Q: The target is the putative mRNA interferase YoeB from Pseudomonadota: MKNRKTENKQQARAAVLAWTDHAWEDYLFWQENDLKILQKINDLLDACLADPFKGTGKPEPLKGDLTGFWSRRIDRQHRLVYLPDAGCIYVAACRYHYDDK

The starting design is an 84-residue minibinder: MRREERKELKRRFFEALERDPDALRRVVEEARDDFDEELWESLRRELEDVLDAIDTLDVSRPEDRDEIRAAGNRFWIKLEFPLQ

The two are predicted to dock like this:
Amino acid sequence: MKNRKTENKQQARAAVLAWTDHAWEDYLFWQENDLKILQKINDLLDACLADPFKGTGKPEPLKGDLTGFWSRRIDRQHRLVYLPDAGCIYVAACRYHYDDK
Amino acid sequence: MRREERKELKRRFFEALERDPDALRRVVEEARDDFDEELWESLRRELEDVLDAIDTLDVSRPEDRDEIRAAGNRFWIKLEFPLQ
């Protein structure tokens, strides 16, 4: 299945979804280790693309040195951390709790 | 390529915002001097946004400090893309 790659390629031309190296490593970890969590992350990314500030996963703005970033809940241990800017979602992490990383 | 220098400049930015706002512009301009021309062409608008926020916002106001932090993070997150 290449829906995410295809969307990312299309969005790269429109600049809507980008991954830091760290975030991509997290994503590949889930692809290799837990496809249920991977599916949850994909659902959260879809929600971010629809509206960066509302929707599933209890989106919350982060504070302090992470001001500008947002967090959505993947599960008890893991968060999707991203920065919305100019129609793009810059994904910073999708493994572990905010305070652990 | 110079990850440790990027982390140090980011740390200095947030430290200056808390303790020495007059140094904020210098921290950002030092980041420009430390990275190659091609990187800075791709980040020119982000750099200009940070400098404009520093120049136009009142650092004594919490909301304005947050805007400066957000502008900074738009700049710092894009430095995480080493293959521009």
């Amino acid at each position: 299945m290449k829906n995410r790659k295809t969307e990312n390629k299309q969005q790269a031309r429109a600049a809507v979804l980008a991954w830091t190296d760290h975030a991509w490593e997290d994503y590949l970890f889930w692809q290799e280790n837990d496809l249920k969590i991977l599916q949850k992350i994909n659902d959260l990314l879809d929600a971010c693309l629809a509206d960066p500030f509302k929707g599933t996963g209890k989106p919350e703005p982060l504070k302090g040195d992470l001001t500008g970033f947002w967090s959505r809940r993947i599960d008890r241990q893991h968060r999707l951390v991203y920065l919305p800017d100019a129609g793009c979602i810059y994904v910073a992490a999708c493994r572990y709790h905010y305070d652990d990383k | 390529m110079r990850r440790e220098e990027r982390k140090e400049l980011k740390r200095r930015f947030f430290e200056a915002l808390e303790r020495d706002p007059d140094a904020l512009r210098r921290v950002v301009e030092e980041a420009r001097d430390d990275f190659d021309e091609e990187l800075w062409e791709s980040l020119r608008r982000e750099l200009e946004d940070v400098l404009d926020a520093i120049d136009t916002l009142d650092v004594s106001r919490p909301e304005d400090r947050d805007e400066i932090r957000a502008a900074g993070n738009r700049f710092w997150i894009k430095l995480e893309f080493p293959l521009q």

How does it sit on the target?

A: Mostly through helix 4. Binder Ile77 and Phe81 cover a patch around target Thr20 and Tyr90, while binder Asn73 hydrogen-bonds to the backbone of target loop residues Asp65 and Thr67. Binder Arg74 and Lys78 form salt bridges with target Asp85, which also lies near the like-charged binder Glu46. All structures and binding effects here are computed and would need experiments to confirm them.

Q: Might the N73K mutant be expected to bind more poorly?

A: Yes, far poorer binding is expected. Binder Asn73 bonds to the target's loop backbone and rests on target Phe69, whereas with lysine no reliable pose emerges. The longer side chain probably cannot reproduce the short amide's hydrogen bonds. The starting design stays the baseline.

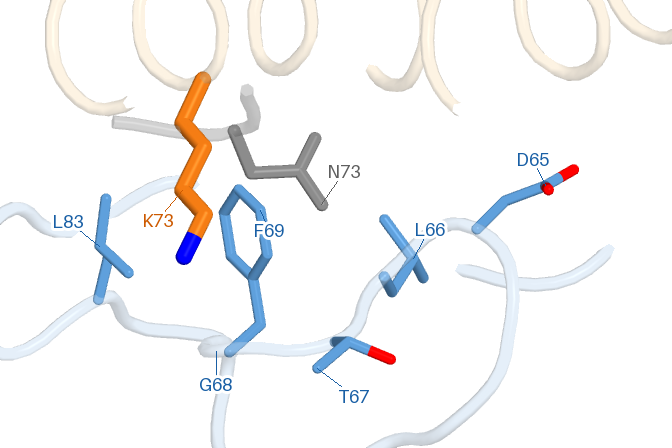
N73K near target Asp65, Thr67 and Phe69, with the old side chain gray, the new one orange and target residues blue. In every panel, a dashed line is a polar contact in that particular model; only those that persist from model to model count as bonds in the text.

Q: How would binding shift with R74H/I77Y/K78R?

A: It is predicted to weaken greatly, with no trustworthy placement. Mostly neutral histidine would likely forfeit binder Arg74's bridge to target Asp85, and tyrosine may crowd binder Ile77's site, but their effects cannot be separated.

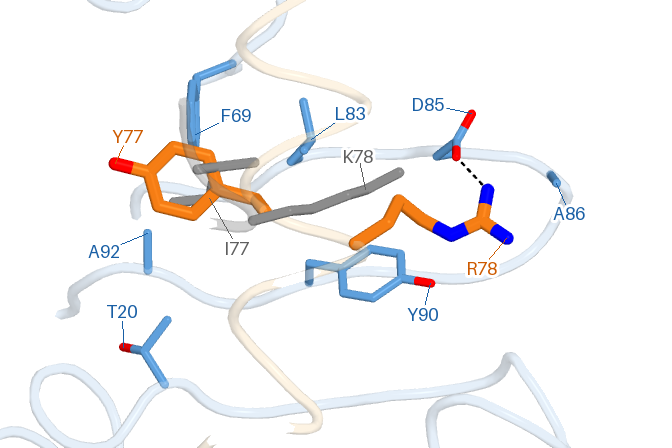
I77Y and K78R beside target Phe69, Asp85 and Tyr90.

Q: Compare R26D/E46Q/N73K with the baseline: which binds more tightly?

A: The mutant, by prediction, so it becomes the baseline. The pose shifts, and binder Lys73 bridges to target Asp65, lies against Phe69 and hydrogen-bonds to the Asp100 backbone. Binder Arg3 and Arg6 gain salt bridges to target Glu25 and Asp21, respectively, while binder Phe14 leaves target Asp65. E46Q removes a negative charge near target Asp85, and binder position 26 makes no lasting contact either way. Since N73K fails alone, one or both companion edits apparently let lysine fit.

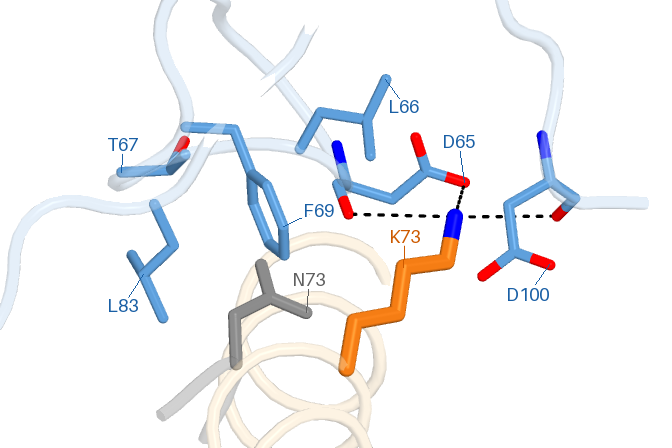
N73K among target Asp65, Phe69 and Asp100.

Q: Does R6A/R74P/L83D bind less or more avidly than that baseline?

A: Far less avidly, as modelled. Alanine cannot keep binder Arg6's bridge to target Asp21. Binder Arg74 now bonds to the target's Thr67 backbone and touches its Phe69 and Leu83; proline would sacrifice that bond and may distort helix 4. The binder's own Leu83 has no steady partner.

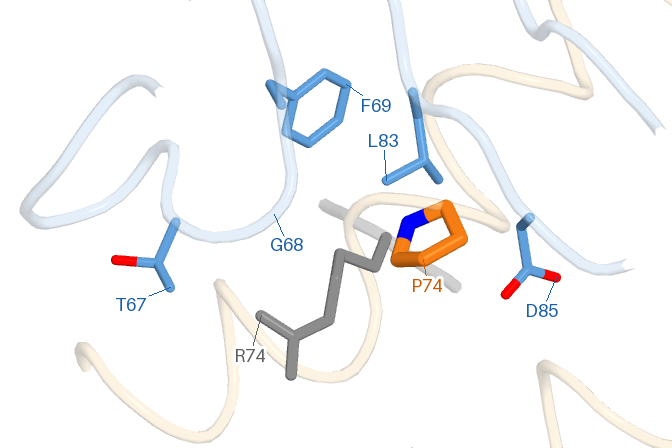
R74P laid onto the baseline pose, near target Thr67, Phe69 and Leu83.

Q: Is R3P/D66E/L83F tolerated without loss of affinity?

A: No, predicted affinity falls sharply. Proline removes the charge pairing binder Arg3 with target Glu25, and glutamate lengthens binder Asp66, which sits against target Gly64. Either could matter, as could the added phenylalanine.

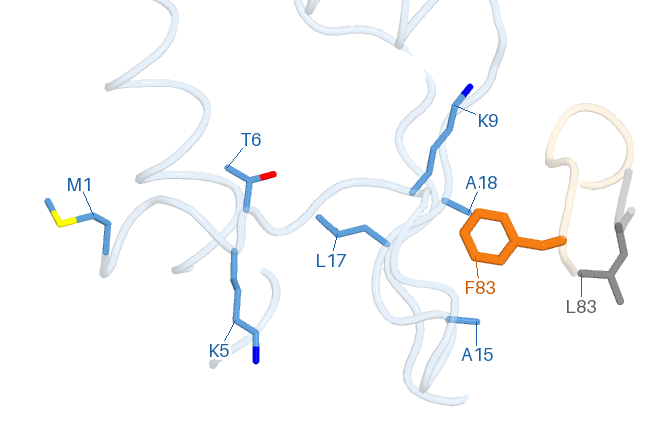
L83F near target Met1, Lys5 and Leu17.

Q: What does A70H/I77V/F81L do to affinity?

A: It greatly reduces computed affinity. Histidine adds bulk where binder Ala70 meets target Asp65 and Thr67. The other edits shrink binder Ile77 and Phe81, perhaps leaving the surface around target Tyr90 poorly covered.

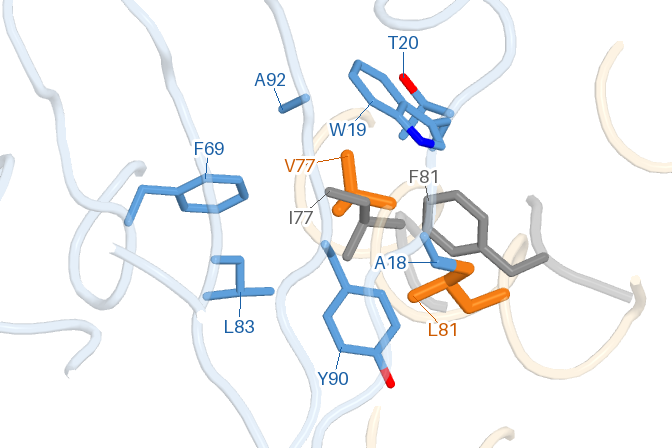
I77V and F81L facing target Ala18, Phe69 and Tyr90.

Q: Might K78H be expected to bind more poorly?

A: Yes, much poorer binding is expected. Binder Lys78 lies along target Tyr90 and pairs with Asp85, but the mutant has no dependable pose. Histidine probably lacks the reach and charge to do both jobs.

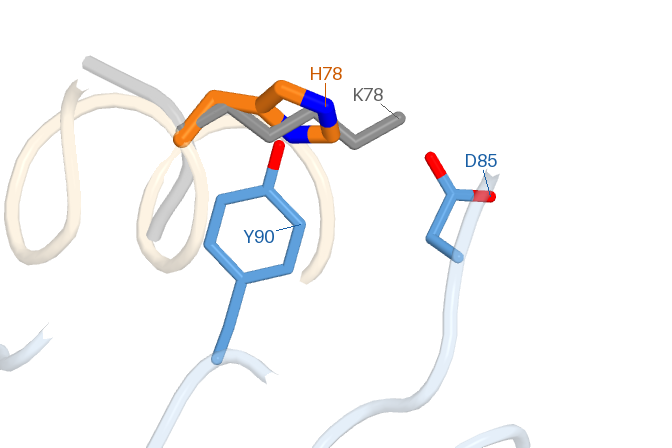
K78H overlaid on the baseline pose, with target Asp85 and Tyr90.

Q: How would binding shift if the binder took on K73N/I77F/P82F?

A: It should weaken severely, the prediction says. Asparagine works in the starting design but cannot supply binder Lys73's bridge to target Asp65. Phenylalanine may also overfill binder Ile77's site, while binder Pro82 has no regular contact to lose.

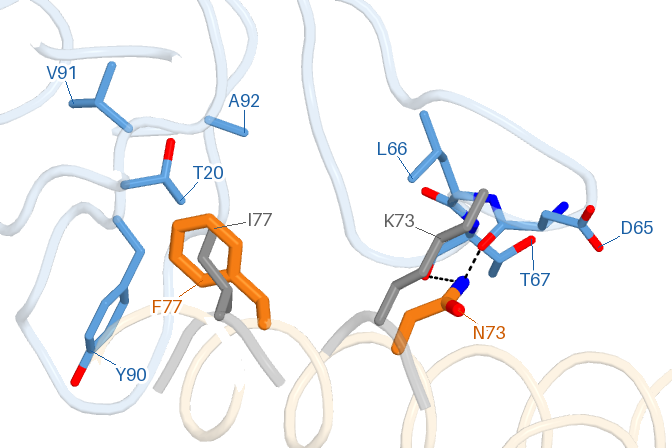
I77F and K73N with target Thr20, Asp65 and Tyr90.

Q: Which binds more tightly, A70D/K73L/F81E or the baseline?

A: The baseline, by a wide predicted margin. The edits put an acid beside target Asp65, remove that residue's lysine partner, and swap the ring covering target Ala18 and Tyr90 for a charge. Each is plausibly harmful.

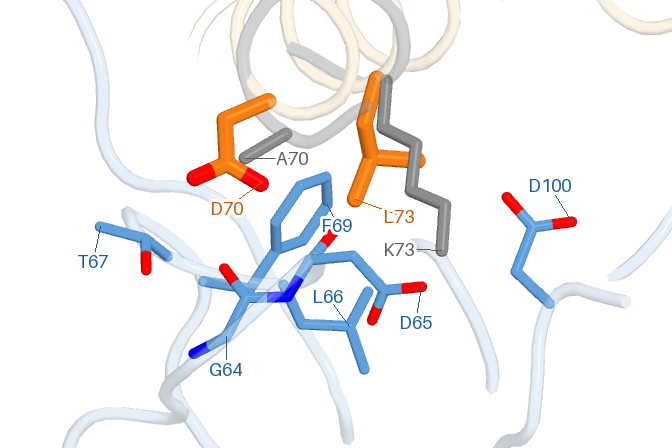
K73L and A70D on the baseline pose, near target Asp65, Thr67 and Asp100.

Q: Does K73M bind less or more avidly?

A: Far less avidly, by prediction. Methionine is long and flexible like binder Lys73, but cannot form its salt bridge to target Asp65 or donate its hydrogen bond to Asp100. That suggests the charged tip matters in this pose.

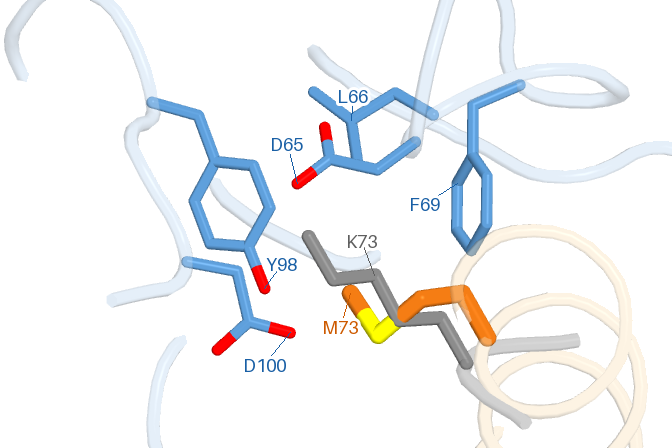
K73M on the baseline pose, with target Asp65, Phe69 and Asp100.

Q: Is D66E/K73F/I77L tolerated?

A: No, a large loss of affinity is expected. The binder again gives up the lysine facing target Asp65, while leucine changes the branching against target Phe69 and Tyr90. The share owed to either, or to D66E, is unclear.

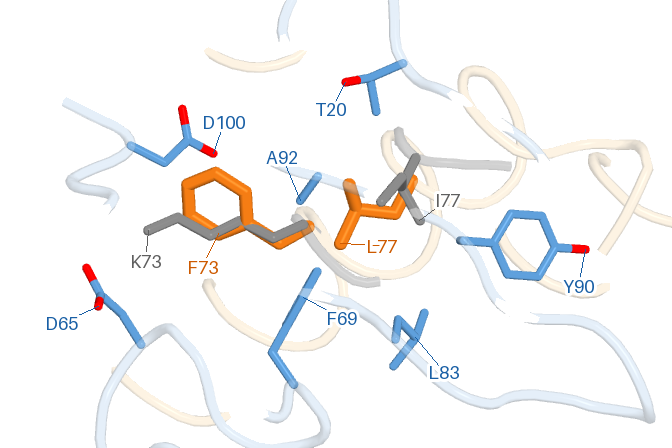
I77L and K73F on the baseline pose, beside target Asp65, Phe69 and Tyr90.

Q: What does I77F alone do to affinity?

A: It cuts modelled affinity steeply. Binder Ile77 nestles among target Thr20, Phe69, Tyr90 and Ala92, and with phenylalanine no convincing arrangement appears. The ring is probably too large for this hydrophobic site.

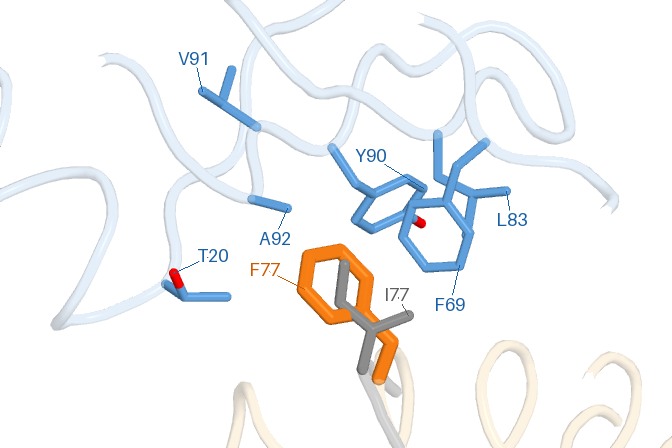
I77F among target Thr20, Phe69, Tyr90 and Ala92.

Q: Might L83E bind more poorly?

A: Yes, far poorer binding is predicted. Binder Leu83 has no persistent contact with the target, so the contacts do not explain this result.

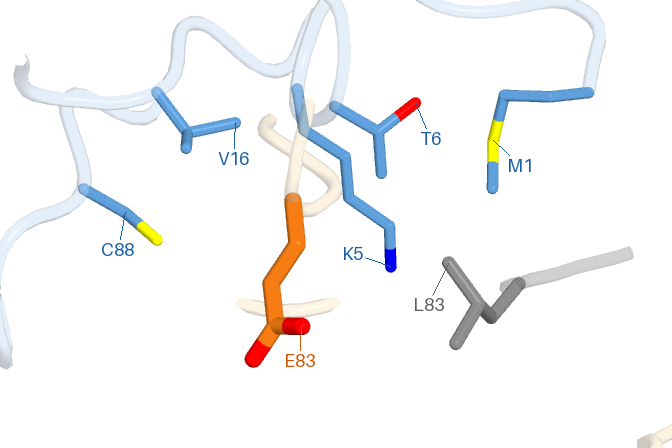
L83E on the baseline pose, near target Met1, Lys5 and Val16.

Q: How would binding shift with R74F/F81D/L83M?

A: It is expected to weaken greatly. Phenylalanine cannot make binder Arg74's hydrogen bond to target Thr67, and aspartate seems a poor substitute for binder Phe81 against target Ala18 and Tyr90. L83M may contribute too.

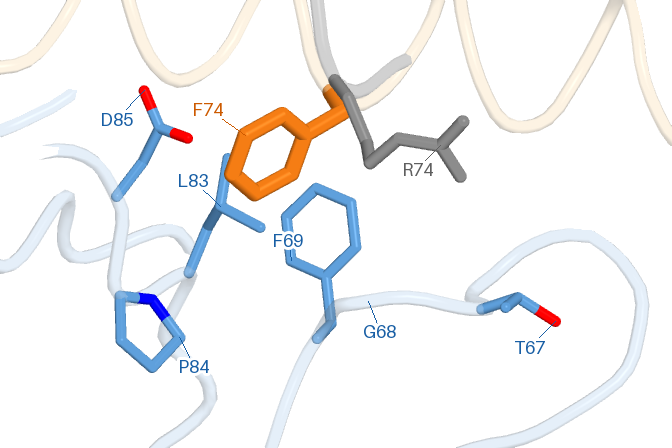
R74F on the baseline pose, beside target Thr67, Phe69 and Leu83.

Q: Compare D36E with the baseline: which binds more tightly?

A: The mutant is predicted to, and D36E is carried forward. Neither acid at this binder loop position steadily touches the target. Elsewhere, binder Gln84 gains a hydrogen bond to the target's Trp19 backbone, and binder Lys78 loses its packing against target Asp85. Any benefit is presumably indirect.

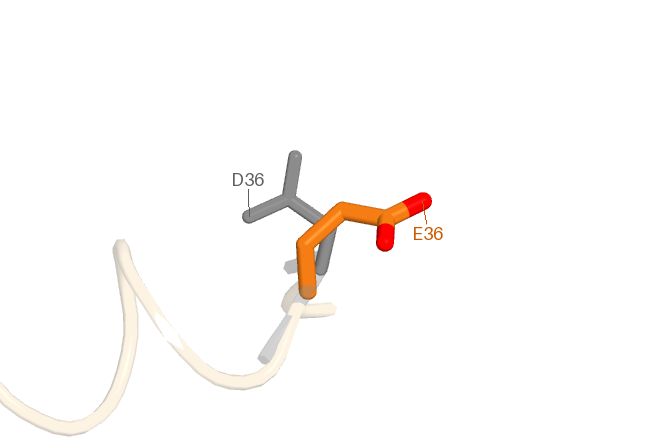
D36E, with no target residue close enough to draw.

Q: Does R19G/A70G/P82L bind less or more avidly?

A: More avidly, as modelled, and all three edits join the baseline. Binder Ala70 rests against target Asp65 and Thr67, whereas glycine only grazes Asp65. Binder Arg69 gains a salt bridge to that aspartate, and binder Arg74 leaves target Phe69. Losing the methyl group may let the target loop settle differently, but R19G and P82L could also contribute despite lacking steady contacts.

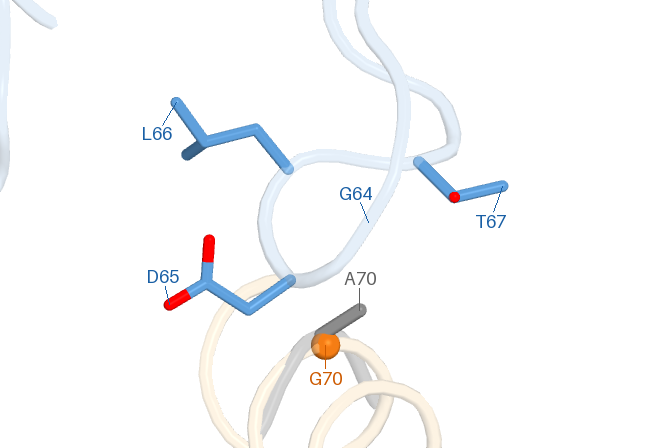
A70G beside target Gly64, Asp65 and Thr67.

Q: Is D66H/R74H/K78H tolerated without loss of affinity?

A: No, predicted affinity drops heavily. Replacing binder Asp66 might ease repulsion from target Asp65, but histidines probably cannot preserve binder Arg74's bond to target Thr67 or binder Lys78's bridge to target Asp85. K78H is also damaging alone in an earlier baseline.

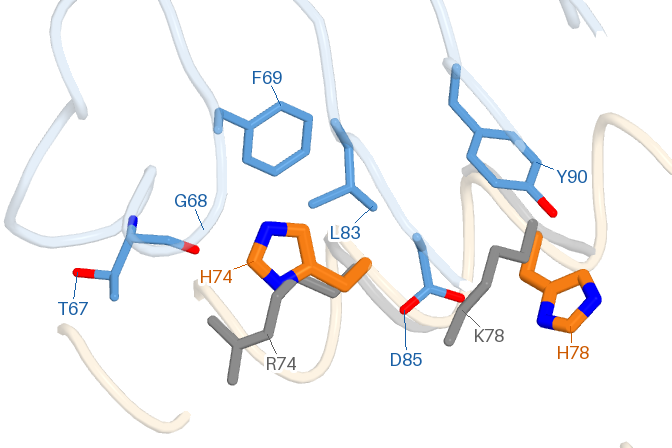
R74H and K78H on the baseline pose, near target Thr67, Asp85 and Tyr90.

Q: Which design comes out best overall?

A: The one carrying R19G/R26D/D36E/E46Q/A70G/N73K/P82L, which has a confidently modelled interface and is predicted to bind far better than the start: MRREERKELKRRFFEALEGDPDALRDVVEEARDDFEEELWESLRRQLEDVLDAIDTLDVSRPEDRDEIRGAGKRFWIKLEFLLQ

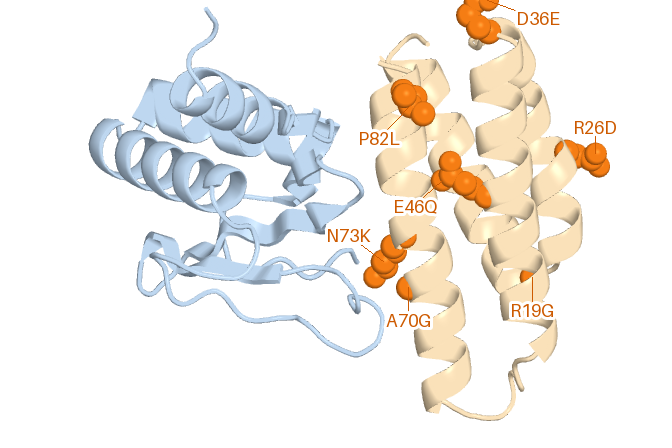
The final complex, with the target pale blue, the binder pale orange and side chains that differ from the start as orange spheres.

Q: What does this target want from a binder?

A: The predictions favor a helix with closely fitted hydrophobic side chains flanked by positive charges. Binder Ile77 fills the site among target Thr20, Phe69, Tyr90 and Ala92, and aromatic binder Phe81 covers target Ala18 and Tyr90. Around them, binder Lys73 pairs with target Asp65 and Asp100, binder Arg69 with target Asp65, and binder Lys78 with target Asp85, while binder Arg74 bonds to the target's Thr67 backbone. From helix 1, binder Arg3 and Arg6 reach target Glu25 and Asp21.

In the binder, the predictions disfavor a bulky ring at 77, histidine at 78, an acid at 83, and removing the charge at 73 once it is paired. Support for keeping Arg3, Arg6, Arg74 and Phe81 is less direct, because they change only alongside other edits. Context matters as well: Lys73 is favored when it arrives with R26D/E46Q, but not alone.